A surface that mixes hydrocarbon, charge and exposed backbone poses a problem of compromise: a binder must cover the nonpolar patches while replacing the hydrogen bonds that polar groups lose when water is displaced. Such a surface was presented by an RNA polymerase sigma-70 region 3 domain-containing protein from Labilithrix. All structures and binding outcomes described here came from computation, and none was measured.

Target sequence: MRKELEAIVTALLEASEASGEVSLDAIGEAVGARAVSQDDVDSILHALEAKGRRIQAPEGGGGEKRLAQVIATARTLGAELGRKPSVAEIAARSGLTAEEVRHALALVQIMQR

Starting design, a helical minibinder of 94 residues: SEEEKRELIIALIHNLQIAFLKFFIILRDFKGVSPEVKREFRELSRRFEEVARRFEEEGDLDVIEALIELGEELRELFKEAKEEYKEARRRRRR

This is the structural model for those sequences.
Amino acid sequence: MRKELEAIVTALLEASEASGEVSLDAIGEAVGARAVSQDDVDSILHALEAKGRRIQAPEGGGGEKRLAQVIATARTLGAELGRKPSVAEIAARSGLTAEEVRHALALVQIMQR
Amino acid sequence: SEEEKRELIIALIHNLQIAFLKFFIILRDFKGVSPEVKREFRELSRRFEEVARRFEEEGDLDVIEALIELGEELRELFKEAKEEYKEARRRRRR
């Protein structure tokens, strides 16, 4: 049996004992940057559901929308300012947190190279 | 700036993990999706796992473009799945 998957399931079960629900974000955080297969994901979901947990339906493209929003905001602000906007300026304009903006900007910076 | 690269790669992997998980759930619920979409999703998942393994196990910092390409391919596949879902709904009469 894969011990890493068992530990992930155990942690998610403990975190969701009161609510009975497991979010996709929580599963993603628990998996982290580990290399997992489709079968591994299916096993995690099945184990959670076997213990009565409900997997929250996707809320929509939060991460993808966030990236697109930050790119659009940065382009607009850059054109208005004539310089690269700061994290704070983008966060204020977009309504996102500074952490969310930093992650998206790091991606944009790499894509531009 | 290896530290900045690592932070970016971790963020990319986390975002892709969540995106693949969302798509996986959608495919579990949409029984009418074509075998082609399922096969392409499985292939993208294998490629993502391999890229994540290169970073995690080998410390490979040259994975950023591969992660970006995977994200773009997954987004295109999601568009295909949405079109199939719309078509399936149109063909159902009740």
């Amino acid at each position: 049996m894969r011990k890493e998957l068992e530990a992930i399931v155990t942690a998610l079960l403990e975190a969701s004992e009161a609510s009975g629900e497991v979010s996709l974000d929580a599963i993603g955080e628990a998996v982290g940057a580990r290399a997992v297969s489709q079968d591994d994901v299916d096993s995690i979901l099945h184990a959670l559901e076997a213990k009565g947990r409900r997997i929250q339906a996707p809320e929509g493209g939060g991460g993808e929308k966030r990236l697109a929003q930050v790119i659009a905001t940065a382009r607009t602000l850059g054109a208005e300012l004539g310089r690269k906007p700061s994290v704070a300026e983008i966060a204020a304009r977009s309504g996102l947190t500074a952490e969310e903006v930093r992650h998206a900007l790091a991606l944009v910076q790499i894509m531009q190279r | 700036s290896e530290e900045e690269k690592r932070e970016l790669i971790i963020a990319l992997i986390h975002n892709l993990q969540i995106a693949f998980l969302k798509f996986f759930i959608i495919l579990r619920d949409f029984k009418g999706v074509s075998p082609e979409v399922k096969r392409e999703f499985r292939e993208l998942s294998r490629r993502f796992e391999e890229v994540a393994r290169r970073f995690e196990e080998e410390g490979d910092l040259d994975v950023i473009e591969a992660l970006i390409e995977l994200g773009e391919e997954l987004r295109e596949l999601f568009k295909e799945a949405k079109e199939e879902y719309k078509e399936a709904r149109r063909r159902r009469r009740r």

In the starting model, the binder's first helix lay against the target's Leu24, Ile27 and Leu45, and its second helix ran past the target's Ala35 to Gln38. Each round mutated the reference, meaning the best design so far, and was judged against it.

For Gln17Ser with Arg28Met, in round 1, the prediction was that binding went down. In the binder's first helix, Gln17 had hydrogen-bonded to the backbone of the target's Gly32 and Arg34, and Arg28 had formed a salt bridge with the target's Glu49. Serine has less reach and methionine has no charge, so either could have been responsible. The variant could not be placed reliably on the target, and the starting design was retained.

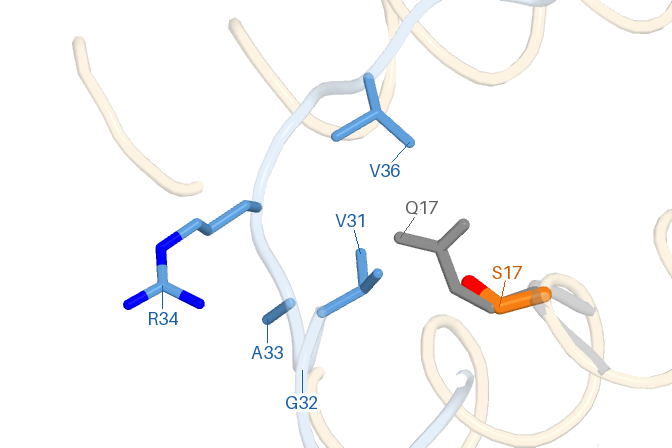
Gln17Ser near the target's Gly32, Ala33 and Arg34, with the variant laid onto the earlier pose; in the close-ups, the old side chain is gray, the new one orange and the target's residues blue. These views use one predicted model apiece and draw its polar contacts as dashes; the text counts only contacts that most of the models share.

When Lys22Leu was introduced in round 2, binding was predicted to weaken. The lysine, in the first helix, had rested against the target's Leu24 and Pro58. Its long carbon chain may have suited those nonpolar neighbours better than a shorter, branched one, but the variant's position was too uncertain to tell. Lys22 stayed.

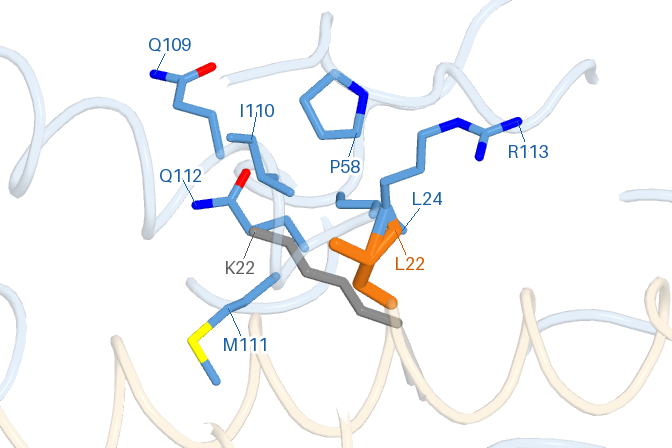
Lys22Leu with the target's Leu24 and Pro58.

Round 3 evaluated Leu8Ile with Arg28Ile, and the result was a looser predicted binder than the reference. Leu8, early in the first helix, had only grazed the target's Ala106, while isoleucine at 28 could not pair with the target's Glu49. Losing that charge was a plausible cause, although the mutations were not separated and no dependable complex emerged. Neither was kept.

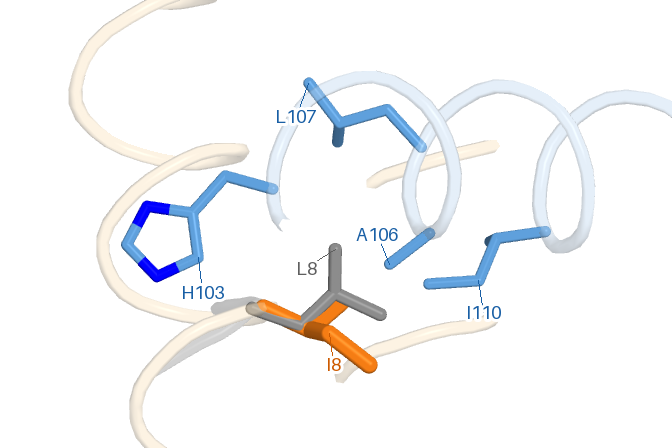
Leu8Ile with the target's His103, Ala106, Leu107 and Ile110.

The computed verdict on Phe24Met with Glu56Arg, in round 4, was a fall in binding. The binder's Phe24, in the first helix, had covered the target's Gln38, Val41, Asp42 and Leu45. Glu56, in the second, had hydrogen-bonded to the backbone of the target's Ala35, and arginine cannot take over a carboxylate's role as acceptor. With the variant's placement unresolved, blame could not be assigned, and both were discarded.

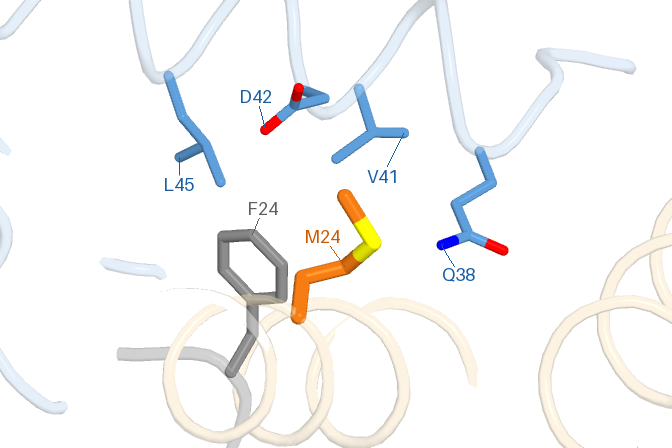
Phe24Met with the target's Gln38, Val41, Asp42 and Leu45.

With Gln17Pro and Ile64Phe introduced in round 5, binding was expected to weaken. Proline offers no side-chain amide to the target's Gly32 and Arg34, and it tends to bend a helix. Ile64, in the binder's third helix, had no consistent contact with the target, though a larger ring there might have disturbed the fold. No trustworthy arrangement was found, and the reference stood.

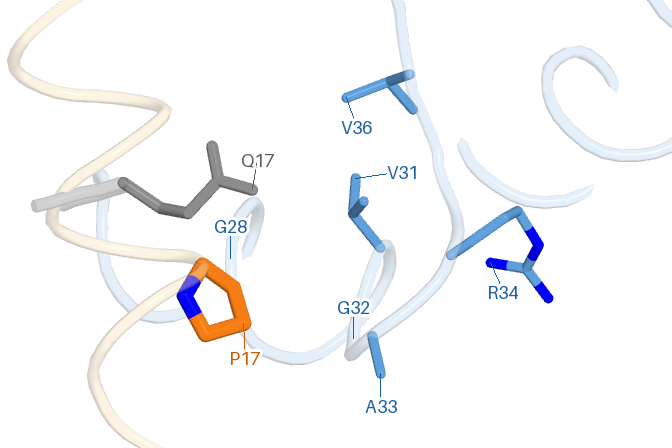
Gln17Pro with the target's Val31, Gly32, Ala33 and Arg34.

Round 6 examined Gln17Asn, which gave a far tighter predicted binder. Asparagine kept the hydrogen bonds to the backbone of the target's Gly32 and Arg34 and also met its Val31. The binder's Ile18 came against the target's Gly28, while the binder's Glu49 lost touch with the target's Ala35. The same amide on a chain one carbon shorter probably let the helix sit closer, with less flexibility to give up. This variant became the reference.

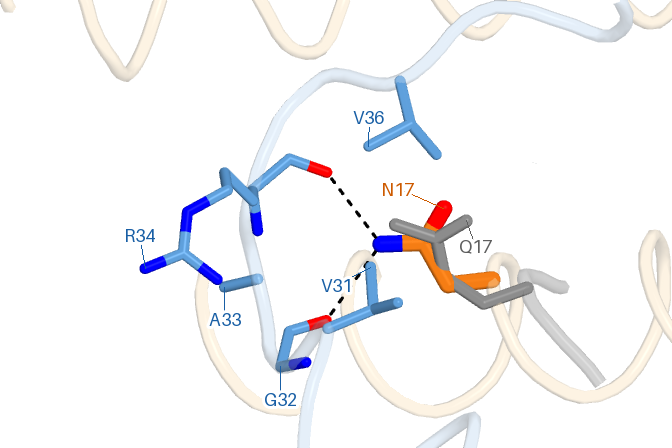
Gln17Asn with the target's Val31, Gly32, Ala33 and Arg34.

For Leu8Gln with His14Lys, in round 7, predicted binding went up. Leu8 had by then been touching the target's Ile110, a contact that glutamine did not consistently hold. Further along the first helix, His14 had lain against the target's Glu29 and Gly32, whereas lysine lay along Gly32 and Ala33. These shifts did not clearly explain the gain, and neither mutation could be credited alone. Both were carried forward.

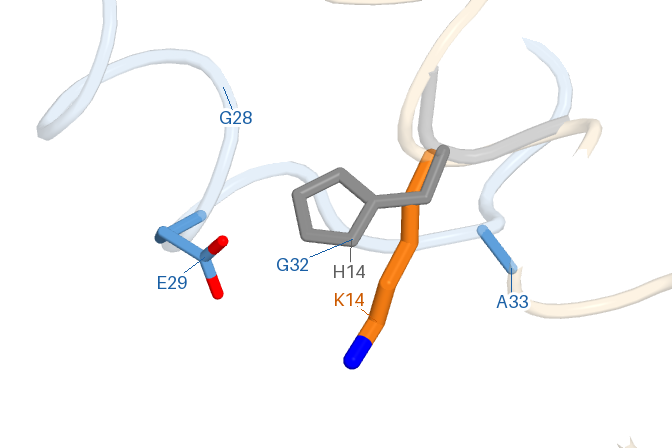
His14Lys with the target's Gly28, Glu29, Gly32 and Ala33.

When Glu49Tyr was made in the binder's second helix in round 8, binding was predicted to improve. The glutamate had touched the target's Val36 and Ser37 but had also placed a negative charge close to its Asp40. Tyrosine kept those contacts and extended them to the target's Ala35. Relief of repulsion and a broad ring against the loop probably both helped, and Tyr49 joined the reference.

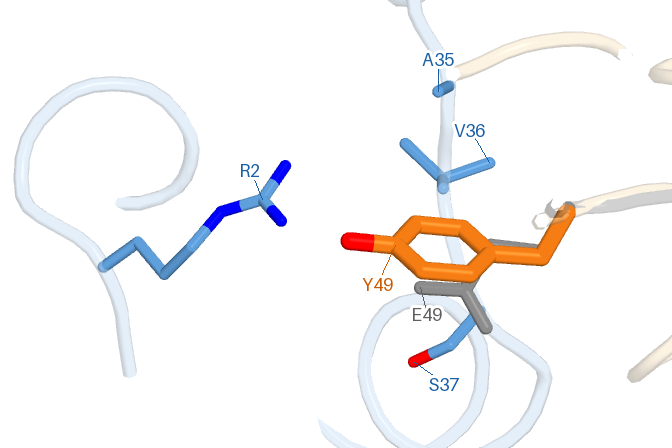
Glu49Tyr with the target's Ala35, Val36 and Ser37, the old binder laid onto the new pose.

Round 9 tested Ala52Ser, and the variant was predicted to bind about as tightly as the reference. One turn along from the binder's Tyr49, alanine and serine both touched the target's Ala35. The small hydroxyl apparently fitted but found no hydrogen-bond partner on the target, and alanine was retained.

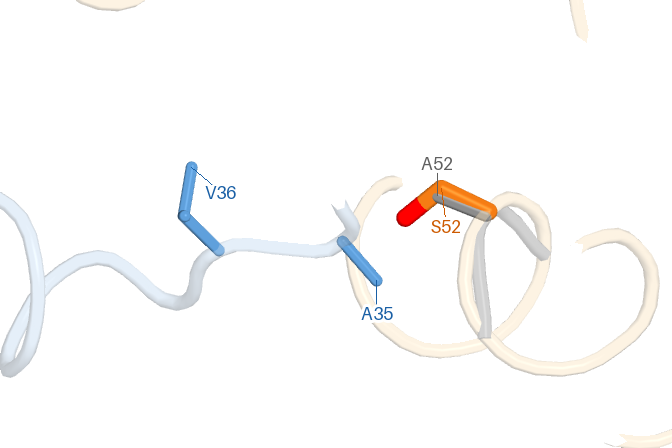
Ala52Ser with the target's Ala35 and Val36, the old binder laid onto the new pose.

The prediction for Arg75Pro, in round 10, was that binding stayed level. Arg75, in the third helix, had hydrogen-bonded to the backbone of the target's Met111 and leaned on Met111 and Gln112. Proline held none of these contacts, which suggested that they contributed little, perhaps because chain ends are often mobile. The mutation was not adopted.

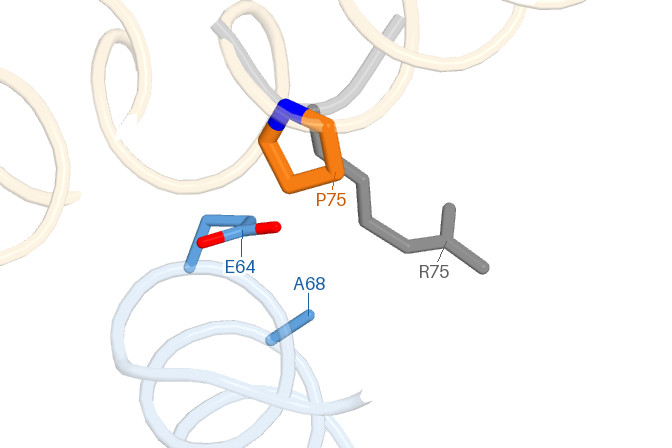
Arg75Pro with the target's Glu64 and Ala68, the old binder laid onto the new pose.

With Asn15Tyr and Ile18Leu placed in the first helix in round 11, binding was expected to improve. Asn15 had hydrogen-bonded to the backbone of the target's His103; tyrosine instead hydrogen-bonded to the target's Glu64 and lay against Glu64 and Leu107. Ile18 had only brushed the target's Asp25 and Gly28, whereas leucine reached its Leu24. The binder's Ala11 also gained contact with the target's His103. Both new side chains found nonpolar partners, so either might have supplied the gain, and the pair entered the reference.

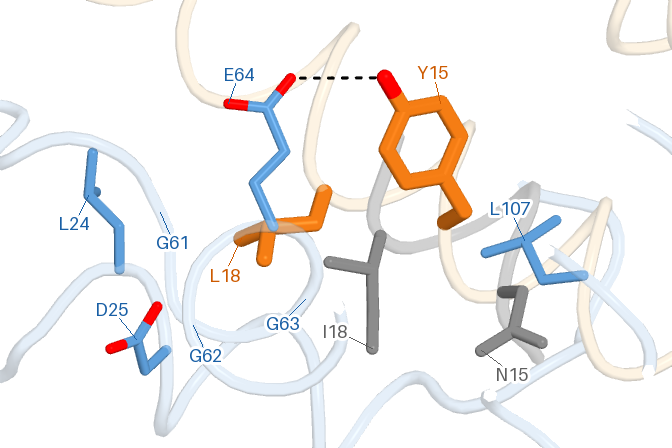
Asn15Tyr and Ile18Leu with the target's Leu24, Asp25, Glu64 and Leu107.

Round 12 combined Ala52Tyr with Glu65Arg, producing a far looser predicted binder. Tyr52 touched the target's Arg34 as well as Ala35, but the binder's Tyr49 lost the target's Val36 and Ser37, and its Ile25 lost the target's Pro58. In the third helix, Glu65Arg removed a salt bridge to the target's Arg113. New contacts, from the binder's Glu7 to the target's Arg102 and from its Phe48 to the target's Ala35, did not compensate. The bulky ring may have levered the binder out of position, though it was not tested alone. Both mutations were dropped.

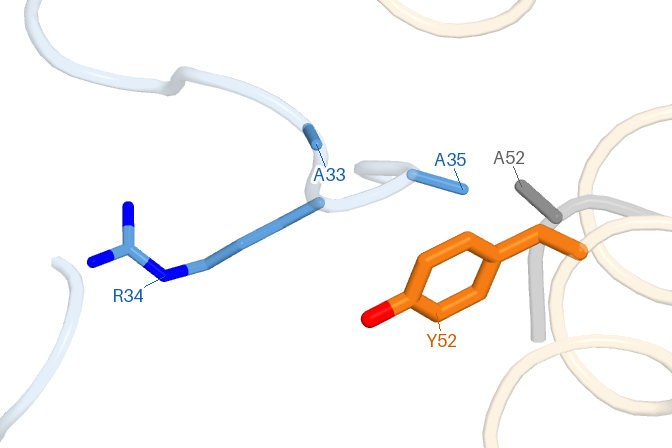
Ala52Tyr with the target's Ala33, Arg34 and Ala35.

For Ala52Gln, in round 13, computed binding went down. Glutamine still touched the target's Ala35 and hydrogen-bonded to the backbone of its Arg34, while the binder's Ser45 gained a hydrogen bond to the target's Gln38. However, the binder's Ile10 and Leu21 lost the target's Ala33 and Leu45, respectively. Together with the serine and tyrosine variants, this suggested that a large residue at 52 won local contacts at the expense of the overall fit. Alanine remained.

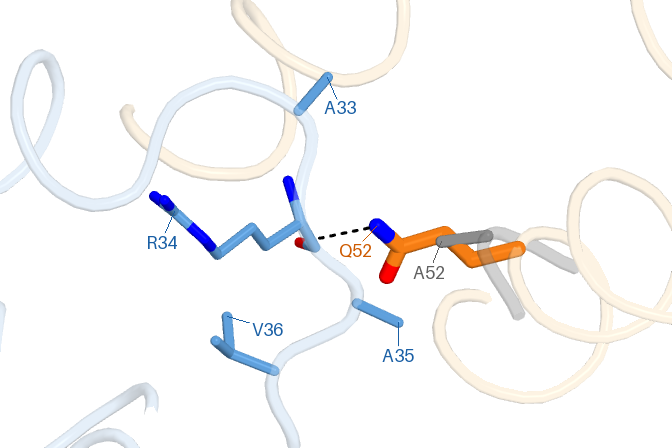
Ala52Gln with the target's Ala33, Arg34, Ala35 and Val36.

When Phe24Ala and Glu65Tyr were introduced in round 14, binding was predicted to stay about the same. Alanine gave up the ring's contacts with the target's Val41, Asp42 and Leu45 and scarcely reached Gln38, while Tyr65 lost the salt bridge to the target's Arg113. The contacts did not explain why so much could be spared, but the result cautioned against blaming round 4 on the loss of the ring. The reference was unchanged.

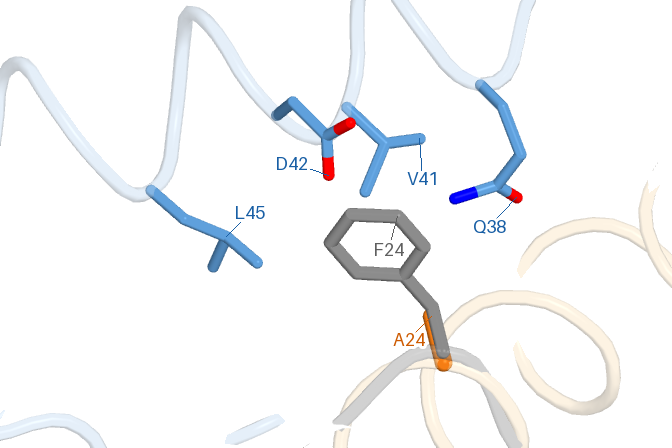
Phe24Ala with the target's Gln38, Val41, Asp42 and Leu45.

Round 15 evaluated Phe30Tyr, which gave about as tight a predicted binder as the reference. This position lay in the loop after the binder's first helix, where neither ring persistently met the target. The added hydroxyl presumably had nothing to act on, and Phe30 was kept.

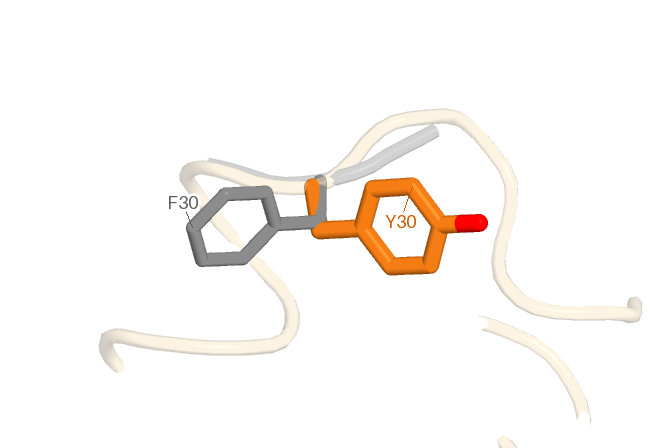
Phe30Tyr, with no target residue near enough to be drawn.

The computed verdict on Glu65Lys, in round 16, was essentially no change in binding. Reversing the charge removed the salt bridge to the target's Arg113, and the binder's Ala11 lost contact with the target's His103. The ion pair therefore seemed dispensable, which pointed to Tyr52 as the likelier cause of the loss in round 12. Glu65 stayed.

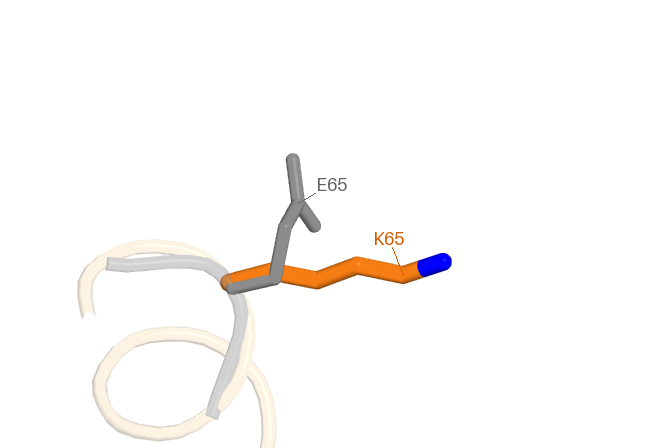
Glu65Lys, with the old binder laid onto the new pose and no target residue near enough to be drawn.

With Lys14Glu introduced in round 17, binding was expected to remain much the same. Glutamate lay along the target's Gly32 and Ala33, as lysine had, and added a hydrogen bond to the target's His103. The contact apparently depended on the carbon chain more than on the sign of its charge. Lysine was retained.

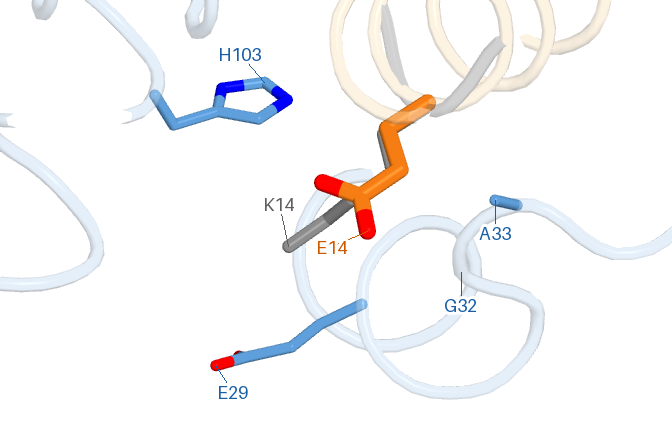
Lys14Glu with the target's Glu29, Gly32, Ala33 and His103.

Round 18 tested Lys14Met, and the variant was predicted to bind about as tightly as the reference. Methionine also covered the target's Gly32 and Ala33, and it reached His103. Positive, negative and neutral side chains had thus fared alike, suggesting that a long, flexible chain sufficed here. The mutation was not carried forward.

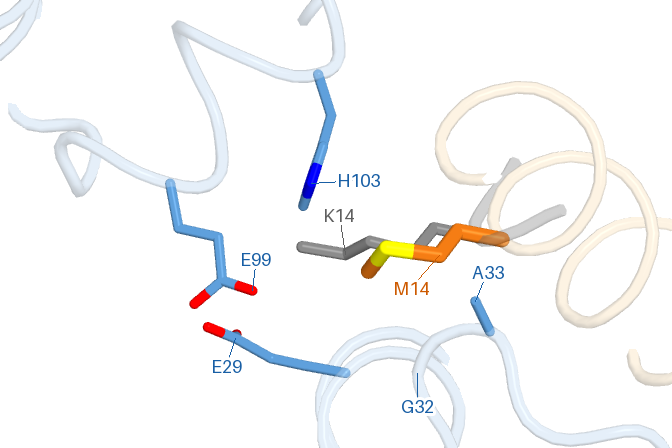
Lys14Met with the target's Glu29, Gly32, Ala33 and His103.

The best design overall was the reference established in round 11, carrying Leu8Gln, His14Lys, Asn15Tyr, Gln17Asn, Ile18Leu and Glu49Tyr. It was predicted to bind far better than the starting design, and its interface was modelled with confidence.

Final sequence: SEEEKREQIIALIKYLNLAFLKFFIILRDFKGVSPEVKREFRELSRRFYEVARRFEEEGDLDVIEALIELGEELRELFKEAKEEYKEARRRRRR

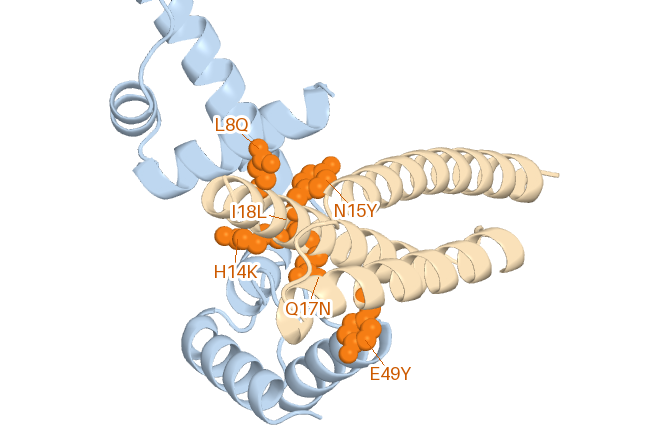
The whole final complex, with the target pale blue, the binder pale orange and the side chains that differ from the start as orange spheres.

Above all, the predictions favored a close fit to the target's loop from Gly32 to Ser37. They preferred a short amide at binder position 17 to hydrogen-bond with the backbone of the target's Gly32 and Arg34, an uncharged aromatic ring at 49 to cover the target's Ala35 to Ser37, and a small residue at 52. Along the first helix, they favored Tyr15 and Leu18 as a pair, the former against the target's Glu64 and Leu107 and the latter against its Leu24. The binder's Leu21, Lys22 and Ile25 completed the cover of the target's Leu24, Leu45 and Pro58. Its Arg28 and Glu56 seemed prudent to keep, though neither was changed alone.

Position 14 accepted long side chains regardless of charge, and the contacts of the binder's Phe24, Glu65 and Arg75 appeared expendable. The predictions argued against leucine at 22, an acid at 49 beside the target's Asp40, and bulk at 52, where extra contacts came at the apparent cost of the surrounding fit.